Q: The target is a DUF4286 domain-containing protein from Sphingobacterium: MYLYNISIITEDSVHAEIMDWVKTEILSQNEYPAKFLALLNSPHEGQTHCIQLVVEKEQDIETFNAKYLVPFQEFISTSHHGKAFIFDSIMKYL

The starting nanobody is: QVQLQESGGGLVQAGGSLRLSCAASERIIGRNSVGWFRQAPGREREFLAQILAVGGLAYYAESVKDRTTISRDNAKNTVYLEMNNLNADDTGIYFCAARVVEYDGELTAKMYWGQGTQVTVSS

The two are predicted to dock like this:
């Protein structure tokens, strides 16, 4: 069982639009167990929010990324490039 | 402690190409996303590209996407940045960065930056 963490870092000027996109295009449709979190004490510039996904197989993450993150990248790249970006990490439950 | 080391910078002629490497001290490259940034003198740090851990999905800043490629080699624990058709505006210090989520009794996330490598484009 795996935890997939997606960090979304946004400048204030694009934050609301990106969060609306995430809620409508990812979270409302996603079937995997997920949490959406705001990082309260980020030492970095901008606002950081996280999607945390719990899946049984690493392949489920690839399926999630193809369906949701690829379109999200396209949205950021065409509308908000340089003002938002995504980082990810994968962890295994012990 | 995760350490990132950039290499491959130097003097490049306009119209030329660069290929930078970011080597990690620990096995993080295939399990965490890595990005490349640059900073010209007197300017803020600018995002260039990133590669995700799962599936190797790559994202690029619009201003450079037509001439830039990010890739990785998990066995060498290294991420690469290639950029073509360089011009004077590409002069600056190039940094790699990784956001690593770790467990040490509790779940933490930390951003690690390399020291940077200088790229100078001569006209």
């Amino acid at each position: 069982m795996y935890l997939y963490n997606i960090s979304i870092i946004t400048e204030d000027s694009v934050h609301a639009e990106i969060m609306d996109w995430v809620k409508t295009e990812i979270l409302s449709q996603n079937e995997y167990p997920a949490k959406f979190l705001a990082l309260l004490n980020s030492p970095h510039e901008g606002q950081t929010h996280c999607i945390q996904l719990v899946v049984e197989k690493e392949q489920d993450i690839e399926t999630f990324n193809a369906k949701y993150l690829v379109p999200f990248q396209e949205f950021i790249s065409t509308s908000h490039h340089g003002k938002a970006f995504i980082f990810d990490s994968i962890m295994k439950y012990l | 402690q995760v350490q990132l080391q950039e290499s491959g910078g130097g003097l490049v002629q306009a119209g030329g190409s660069l290929r930078l490497s970011c080597a990690a001290s620990e096995r993080i490259i295939g399990r965490n996303s890595v990005g490349w940034f640059r900073q010209a003198p007197g300017r803020e740090r600018e995002f260039l590209a990133q590669i995700l851990a799962v599936g190797g999905l790559a994202y690029y800043a619009e201003s450079v996407k037509d001439r830039t490629t990010i890739s990785r080699d998990n066995a060498k624990n290294t991420v690469y940045l290639e950029m073509n058709n360089l011009n004077a505006d590409d002069t600056g210090i190039y940094f790699c960065a990784a956001r690593v989520v770790e467990y040490d009794g509790e779940l933490t996330a930390k951003m690690y930056w390399g020291q940077g490598t200088q790229v100078t484009v001569s006209s």

Where do they meet?

A: Mainly along target strand F85 to M91, whose backbone pairs with the binder's CDR1, and on neighboring strands, helices and loops. Numbering is sequential along each chain. All structures and outcomes here are computed predictions about the interface, not measurements.

Q: What does the binder substitution pair S33E+L52N do?

A: S33 touches target F87 and hydrogen bonds to target D88, which L52 in CDR2 also touches. The pair ranks lower, with no reliable pose. Glutamate may crowd and repel D88.

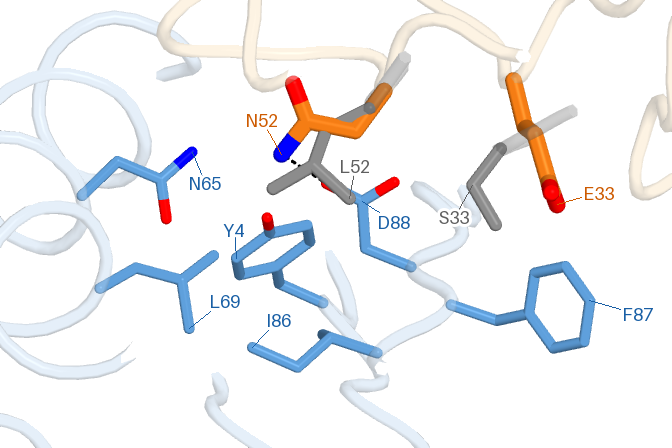
S33E+L52N near target F87 and D88, with old side chains gray, new ones orange and target residues blue. These views use one predicted model apiece and draw its polar contacts as dashes; the text counts only contacts that most of the models share.

Q: And V54A+L107Q?

A: V54 rests against target Y4, I61, E62 and I90, while L107 in CDR3 grazes target L3, Q52 and M91. The ranking holds about level, so the parent sequence stays. A54 keeps Y4 and binder A53 picks up I90, perhaps compensating.

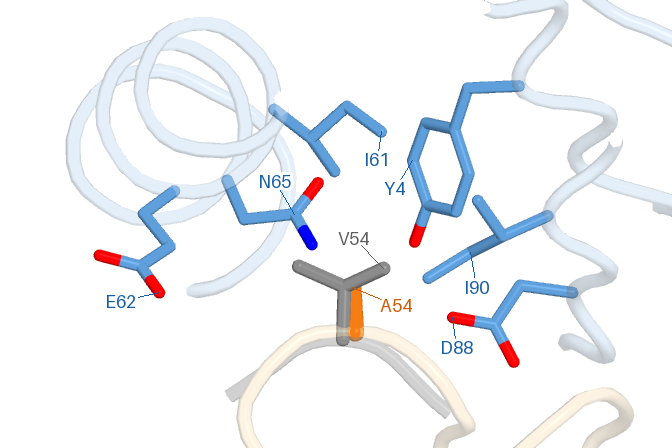
V54A near target Y4, I61 and I90.

Q: What about V54S+M111F?

A: V54 has those same partners, and M111 in CDR3 touches target H44 and F87. Again the rank hardly moves. S54 keeps target Y4 and hydrogen bonds to N65, while F111 keeps only F87. Gains and losses may cancel.

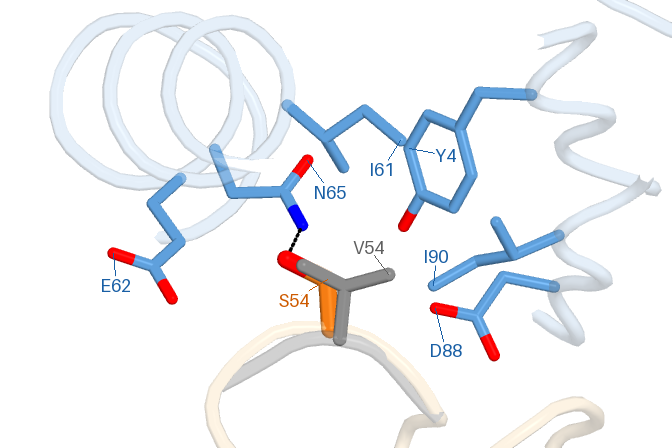
V54S near target Y4 and N65.

Q: How does S33K+M111N fare?

A: Both old residues touch target F87, and S33 also bonds to D88. This design ranks lower and cannot be placed confidently. Lysine may be too long to fit beside the paired backbones.

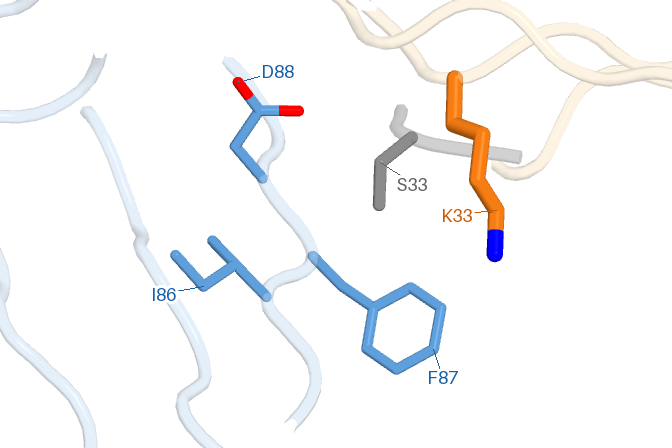
S33K near target F87 and D88.

Q: What comes of L52I+R99S?

A: L52 touches target D88, and R99 in CDR3 hydrogen bonds to target S7 and lies against F87. The result is roughly a tie. I52 keeps D88, and S99 keeps F87 without S7, suggesting the arginine is dispensable.

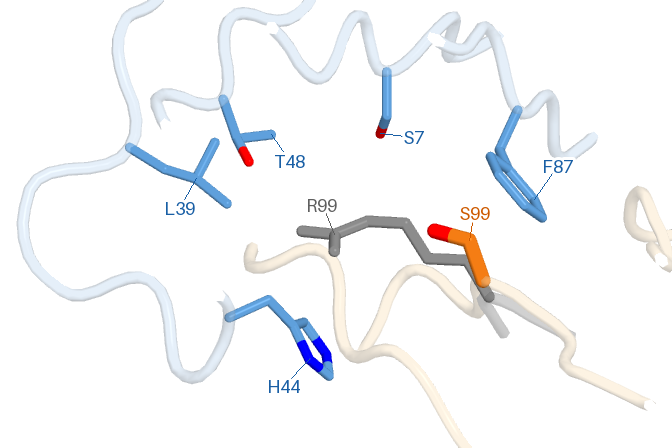
R99S near target S7 and F87.

Q: And A58K?

A: A58 in CDR2 has no consistent target partner. The rank is essentially unchanged. Lysine finds no partner either, which probably explains why.

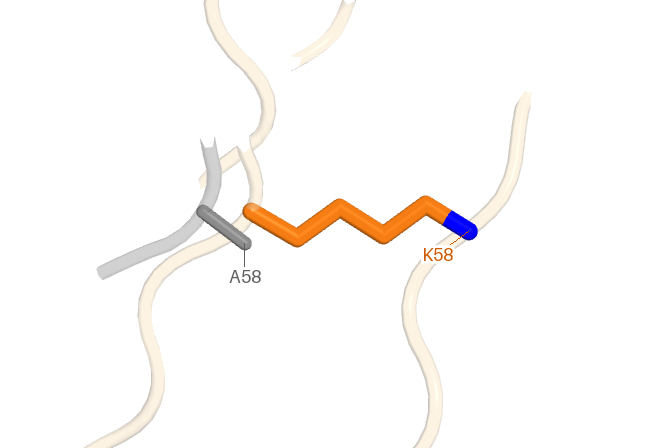
A58K, with no target residue close enough to draw.

Q: What happens with R99I+V101T?

A: R99 meets target S7 and F87, and V101 lies on target S89 and M91. The pair ranks higher and becomes the parent sequence. I99 sits against target I9 and F87, while T101 hydrogen bonds to S89 and keeps M91. A nonpolar side chain among nonpolar neighbors and a hydroxyl beside serine could each help.

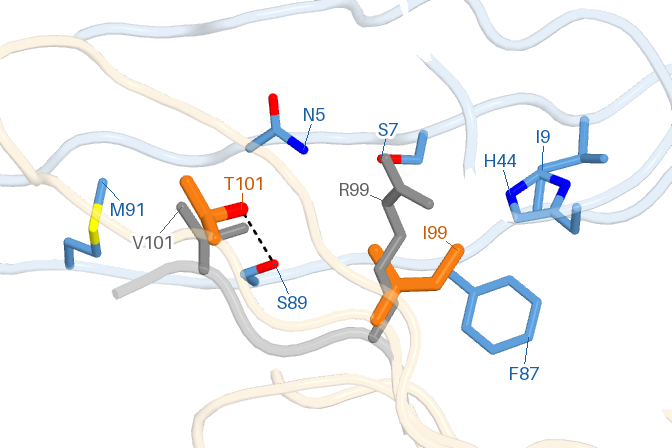
R99I+V101T near target I9, F87, S89 and M91.

Q: How about L57I+I99V?

A: L57 in CDR2 skims target V70, and I99 touches target I9 and F87. This round comes out about even. I57 still skims V70, and V99 loses I9 but keeps F87, which may suffice.

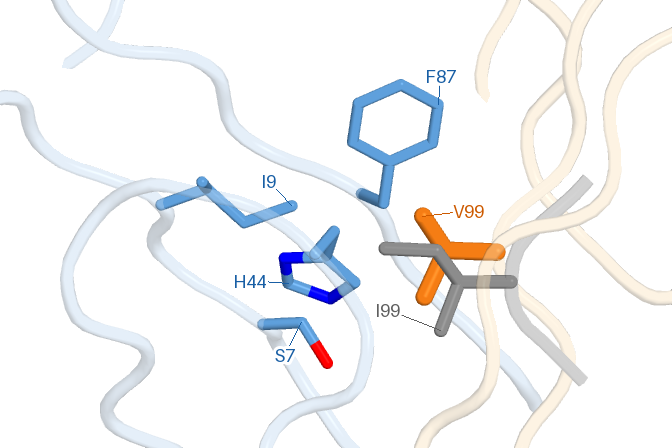
I99V near target I9 and F87.

Q: And S33V+I99T?

A: S33 bonds to target D88, and both old residues touch target F87. The design ranks far lower, without a dependable pose. Valine lacks serine's hydroxyl and threonine brings polarity to a nonpolar patch, so either could be responsible.

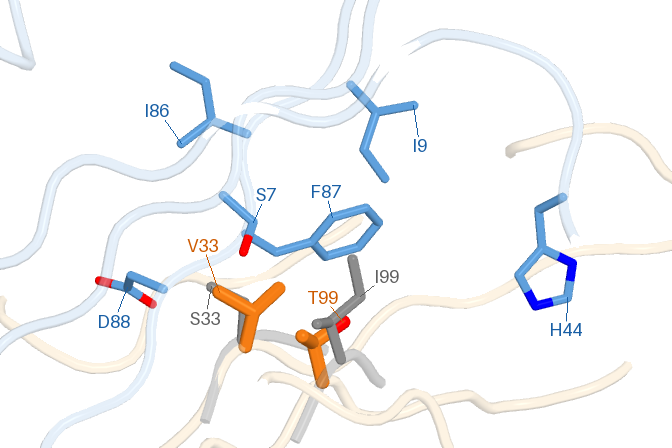
S33V+I99T near target I9, F87 and D88.

Q: What does S33R+Y59F do?

A: S33 sits at target F87 and D88, and Y59 in CDR2 leans on target Q73. It ranks lower, and its placement is uncertain. Arginine complements D88 in charge, so its bulk may be the problem, though the lost tyrosine hydroxyl could matter too.

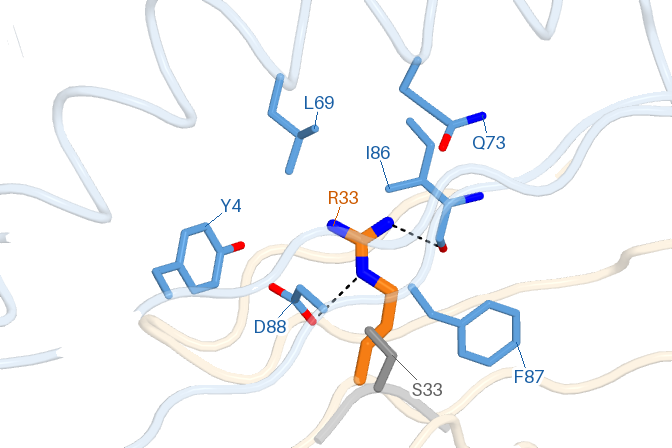
S33R near target F87 and D88.

Q: What about A109M?

A: A109 in CDR3 only brushes target S7 and L39. Methionine ranks higher and is carried forward. It adds just a faint contact with target P43. Elsewhere, binder V54 and L57 gain target E62 and V70, while binder F37 and I99 lose target F85 and I9. These contacts don't clearly explain the gain.

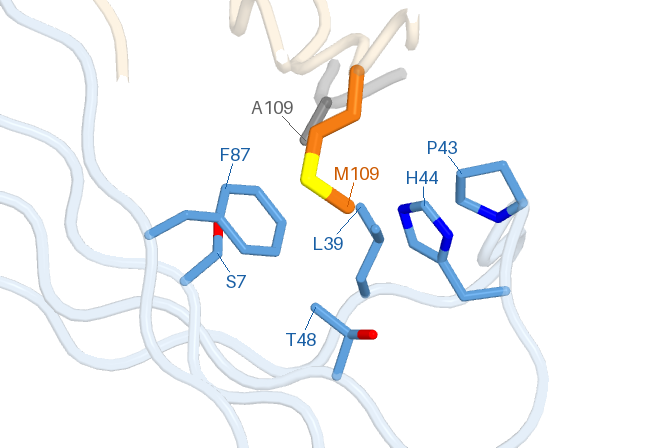
A109M near target S7, L39 and P43.

Q: And I99F+T101Q?

A: I99 touches target F87, while T101 now touches target N5 and bonds through its backbone to S89. The ranking stays about the same. F99 keeps F87 and Q101 adds hydrogen bonds to N5 and S89, so extra bonds need not improve a design.

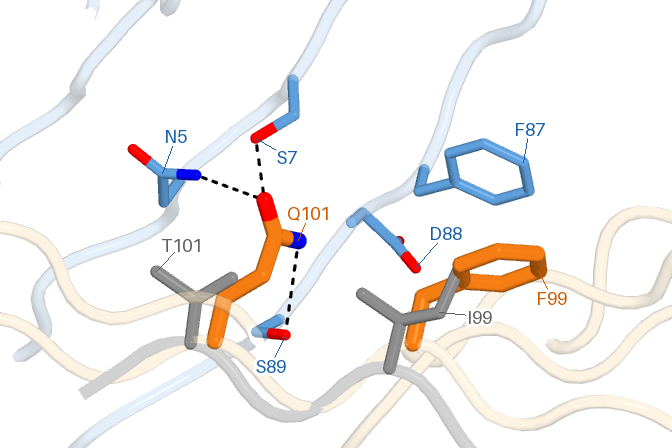
I99F+T101Q near target N5, F87 and S89.

Q: How does L52M+L107W fare?

A: L52 touches target D88, and L107 scarcely reaches target N5 and Q52. This pair ranks far higher, becoming the parent sequence. M52 extends to target L69, and W107 covers target L3, Q52 and M91. Binder T101 and E106 gain hydrogen bonds to target S7 and N41, and M109 reaches target I9. The broad indole plausibly fills space that leucine cannot, though M52 may contribute.

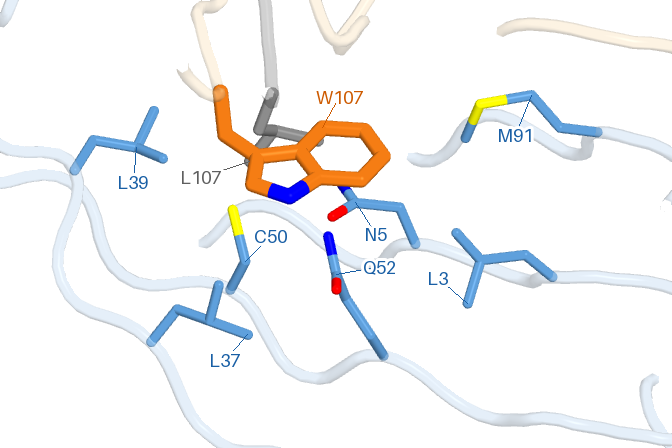
L107W near target L3, Q52 and M91.

Q: What comes of R31Y+A53Y?

A: R31 pairs with the backbone of target I90, and A53's backbone bonds to target D88. Together the substitutions rank far lower. Both bonds persist, and Y53 touches target Y4, I61 and I90 and bonds to E58. But binder M52, V54 and L57 lose target L69, Y4 and V70, respectively. The ring may displace CDR2 at a cost its new contacts cannot repay.

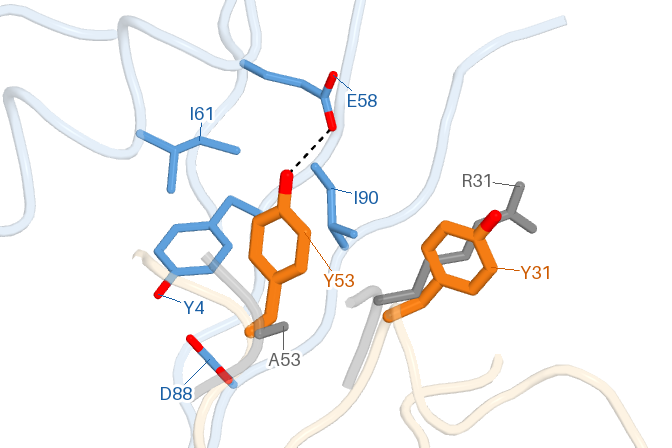
R31Y+A53Y near target Y4, E58, I61 and I90.

Q: And Y59M+T108S?

A: Y59 lies against target Q73 and F85, while T108 in CDR3 grazes target L39. The result ranks far lower. M59 keeps only Q73, S108 has no lasting contact, and the bonds to target S7 and N41 vanish. Lost aromatic packing or a loosened CDR3 could account for it.

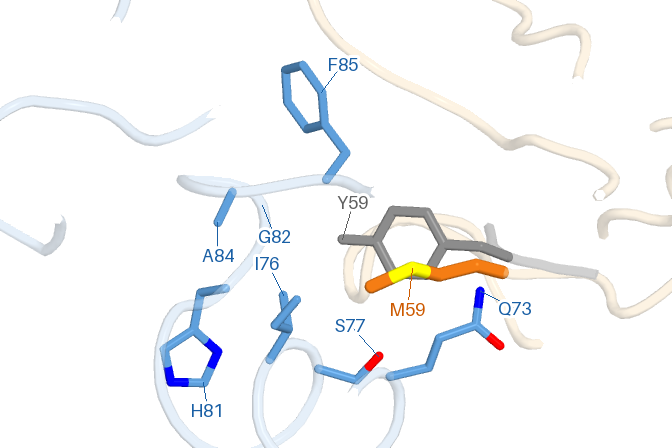
Y59M near target Q73 and F85.

Q: What about S33Q?

A: S33 touches target F87 and bonds to D88 through both backbone and hydroxyl. Glutamine ranks far lower, with no trustworthy pose. This round isolates position 33, and suggests that serine's small size and hydroxyl suit a tight space.

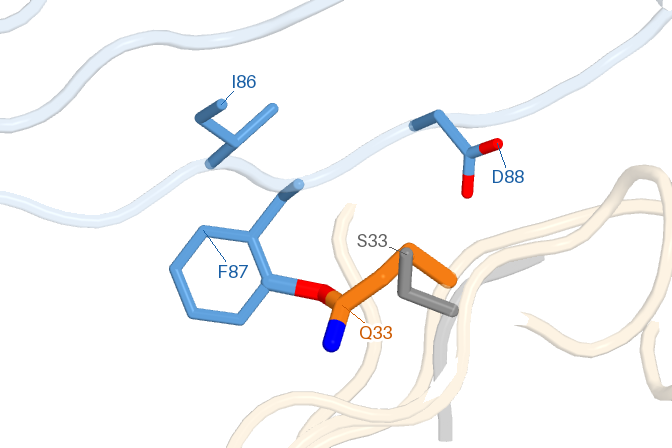
S33Q near target I86, F87 and D88.

Q: What happens with V100I+W107L?

A: V100 in CDR3 brushes target S89, and W107 covers target L3, Q52 and M91. The design ranks far lower than the parent sequence. I100 behaves like valine, but L107 only skims target N5 and Q52, and the bonds to target S7 and N41 disappear. With M52 still present, this points to tryptophan's importance, although V100I is not ruled out.

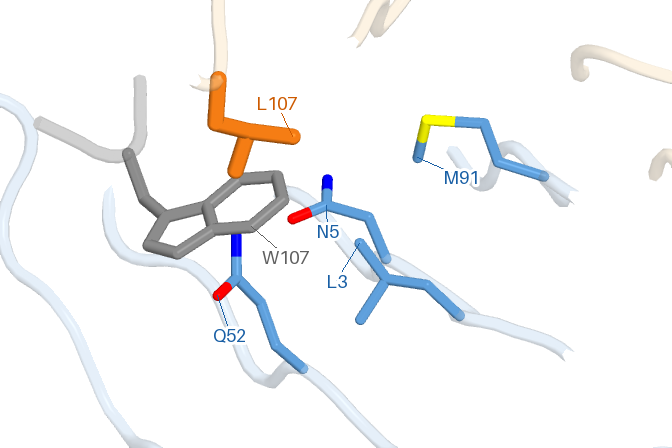
W107L near target L3, Q52 and M91, with the old binder laid onto the new pose.

Q: And K110T+M111F?

A: Neither CDR3 residue has a steady target contact in the parent sequence. The pair ranks higher and is kept. T110 still has none, while F111 nestles against target I9, H44 and F87, making it the likelier contributor. Alongside V54S earlier, M111F reaches only F87 and ties, so its value may depend on the surrounding loop.

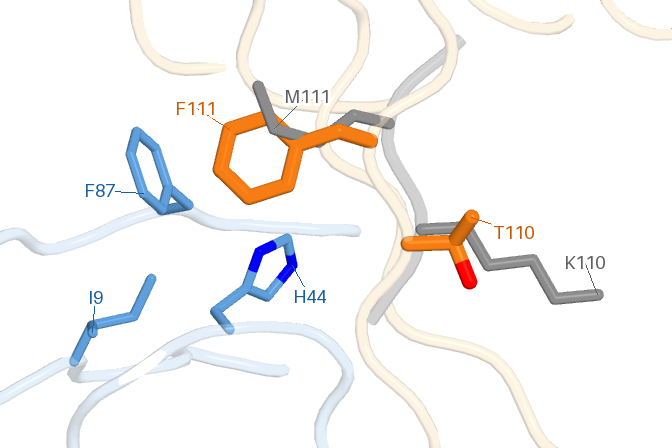
K110T+M111F near target I9, H44 and F87.

Q: Which design is best overall?

A: The one carrying L52M+R99I+V101T+L107W+A109M+K110T+M111F. It ranks far higher than the start and has a confidently predicted interface: QVQLQESGGGLVQAGGSLRLSCAASERIIGRNSVGWFRQAPGREREFLAQIMAVGGLAYYAESVKDRTTISRDNAKNTVYLEMNNLNADDTGIYFCAAIVTEYDGEWTMTFYWGQGTQVTVSS

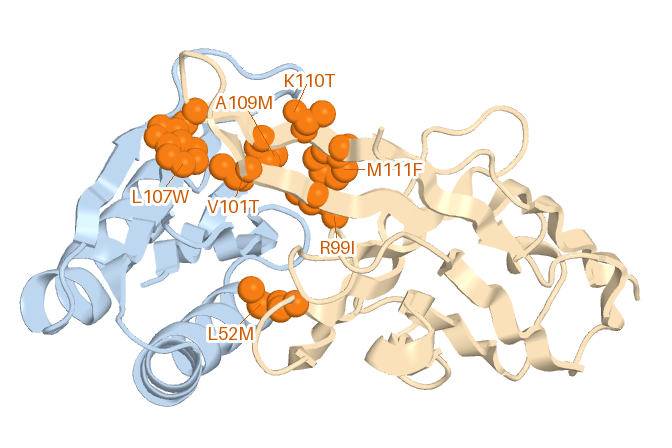
The whole final complex, target pale blue and binder pale orange, with side chains that differ from the start as orange spheres.

Q: What does this target want from a binder?

A: The predictions favor CDR1 backbone pairing with target D88 and I90, with serine at binder position 33. In CDR3 they favor tryptophan at 107 over target L3, L37, Q52 and M91, nonpolar I99, M109 and F111 around target I9, H44 and F87, and a polar residue at 101 near target N5 and S89. In CDR2, the best design has methionine at 52, small alanine at 53 and aromatic tyrosine at 59, though the evidence comes from paired substitutions. Binder positions 54, 57, 58 and 99 appear more tolerant.

The predictions argue against replacing S33, whatever the new residue's charge, and, less directly, against adding bulk at 53 or giving up the rings at 59 and 107.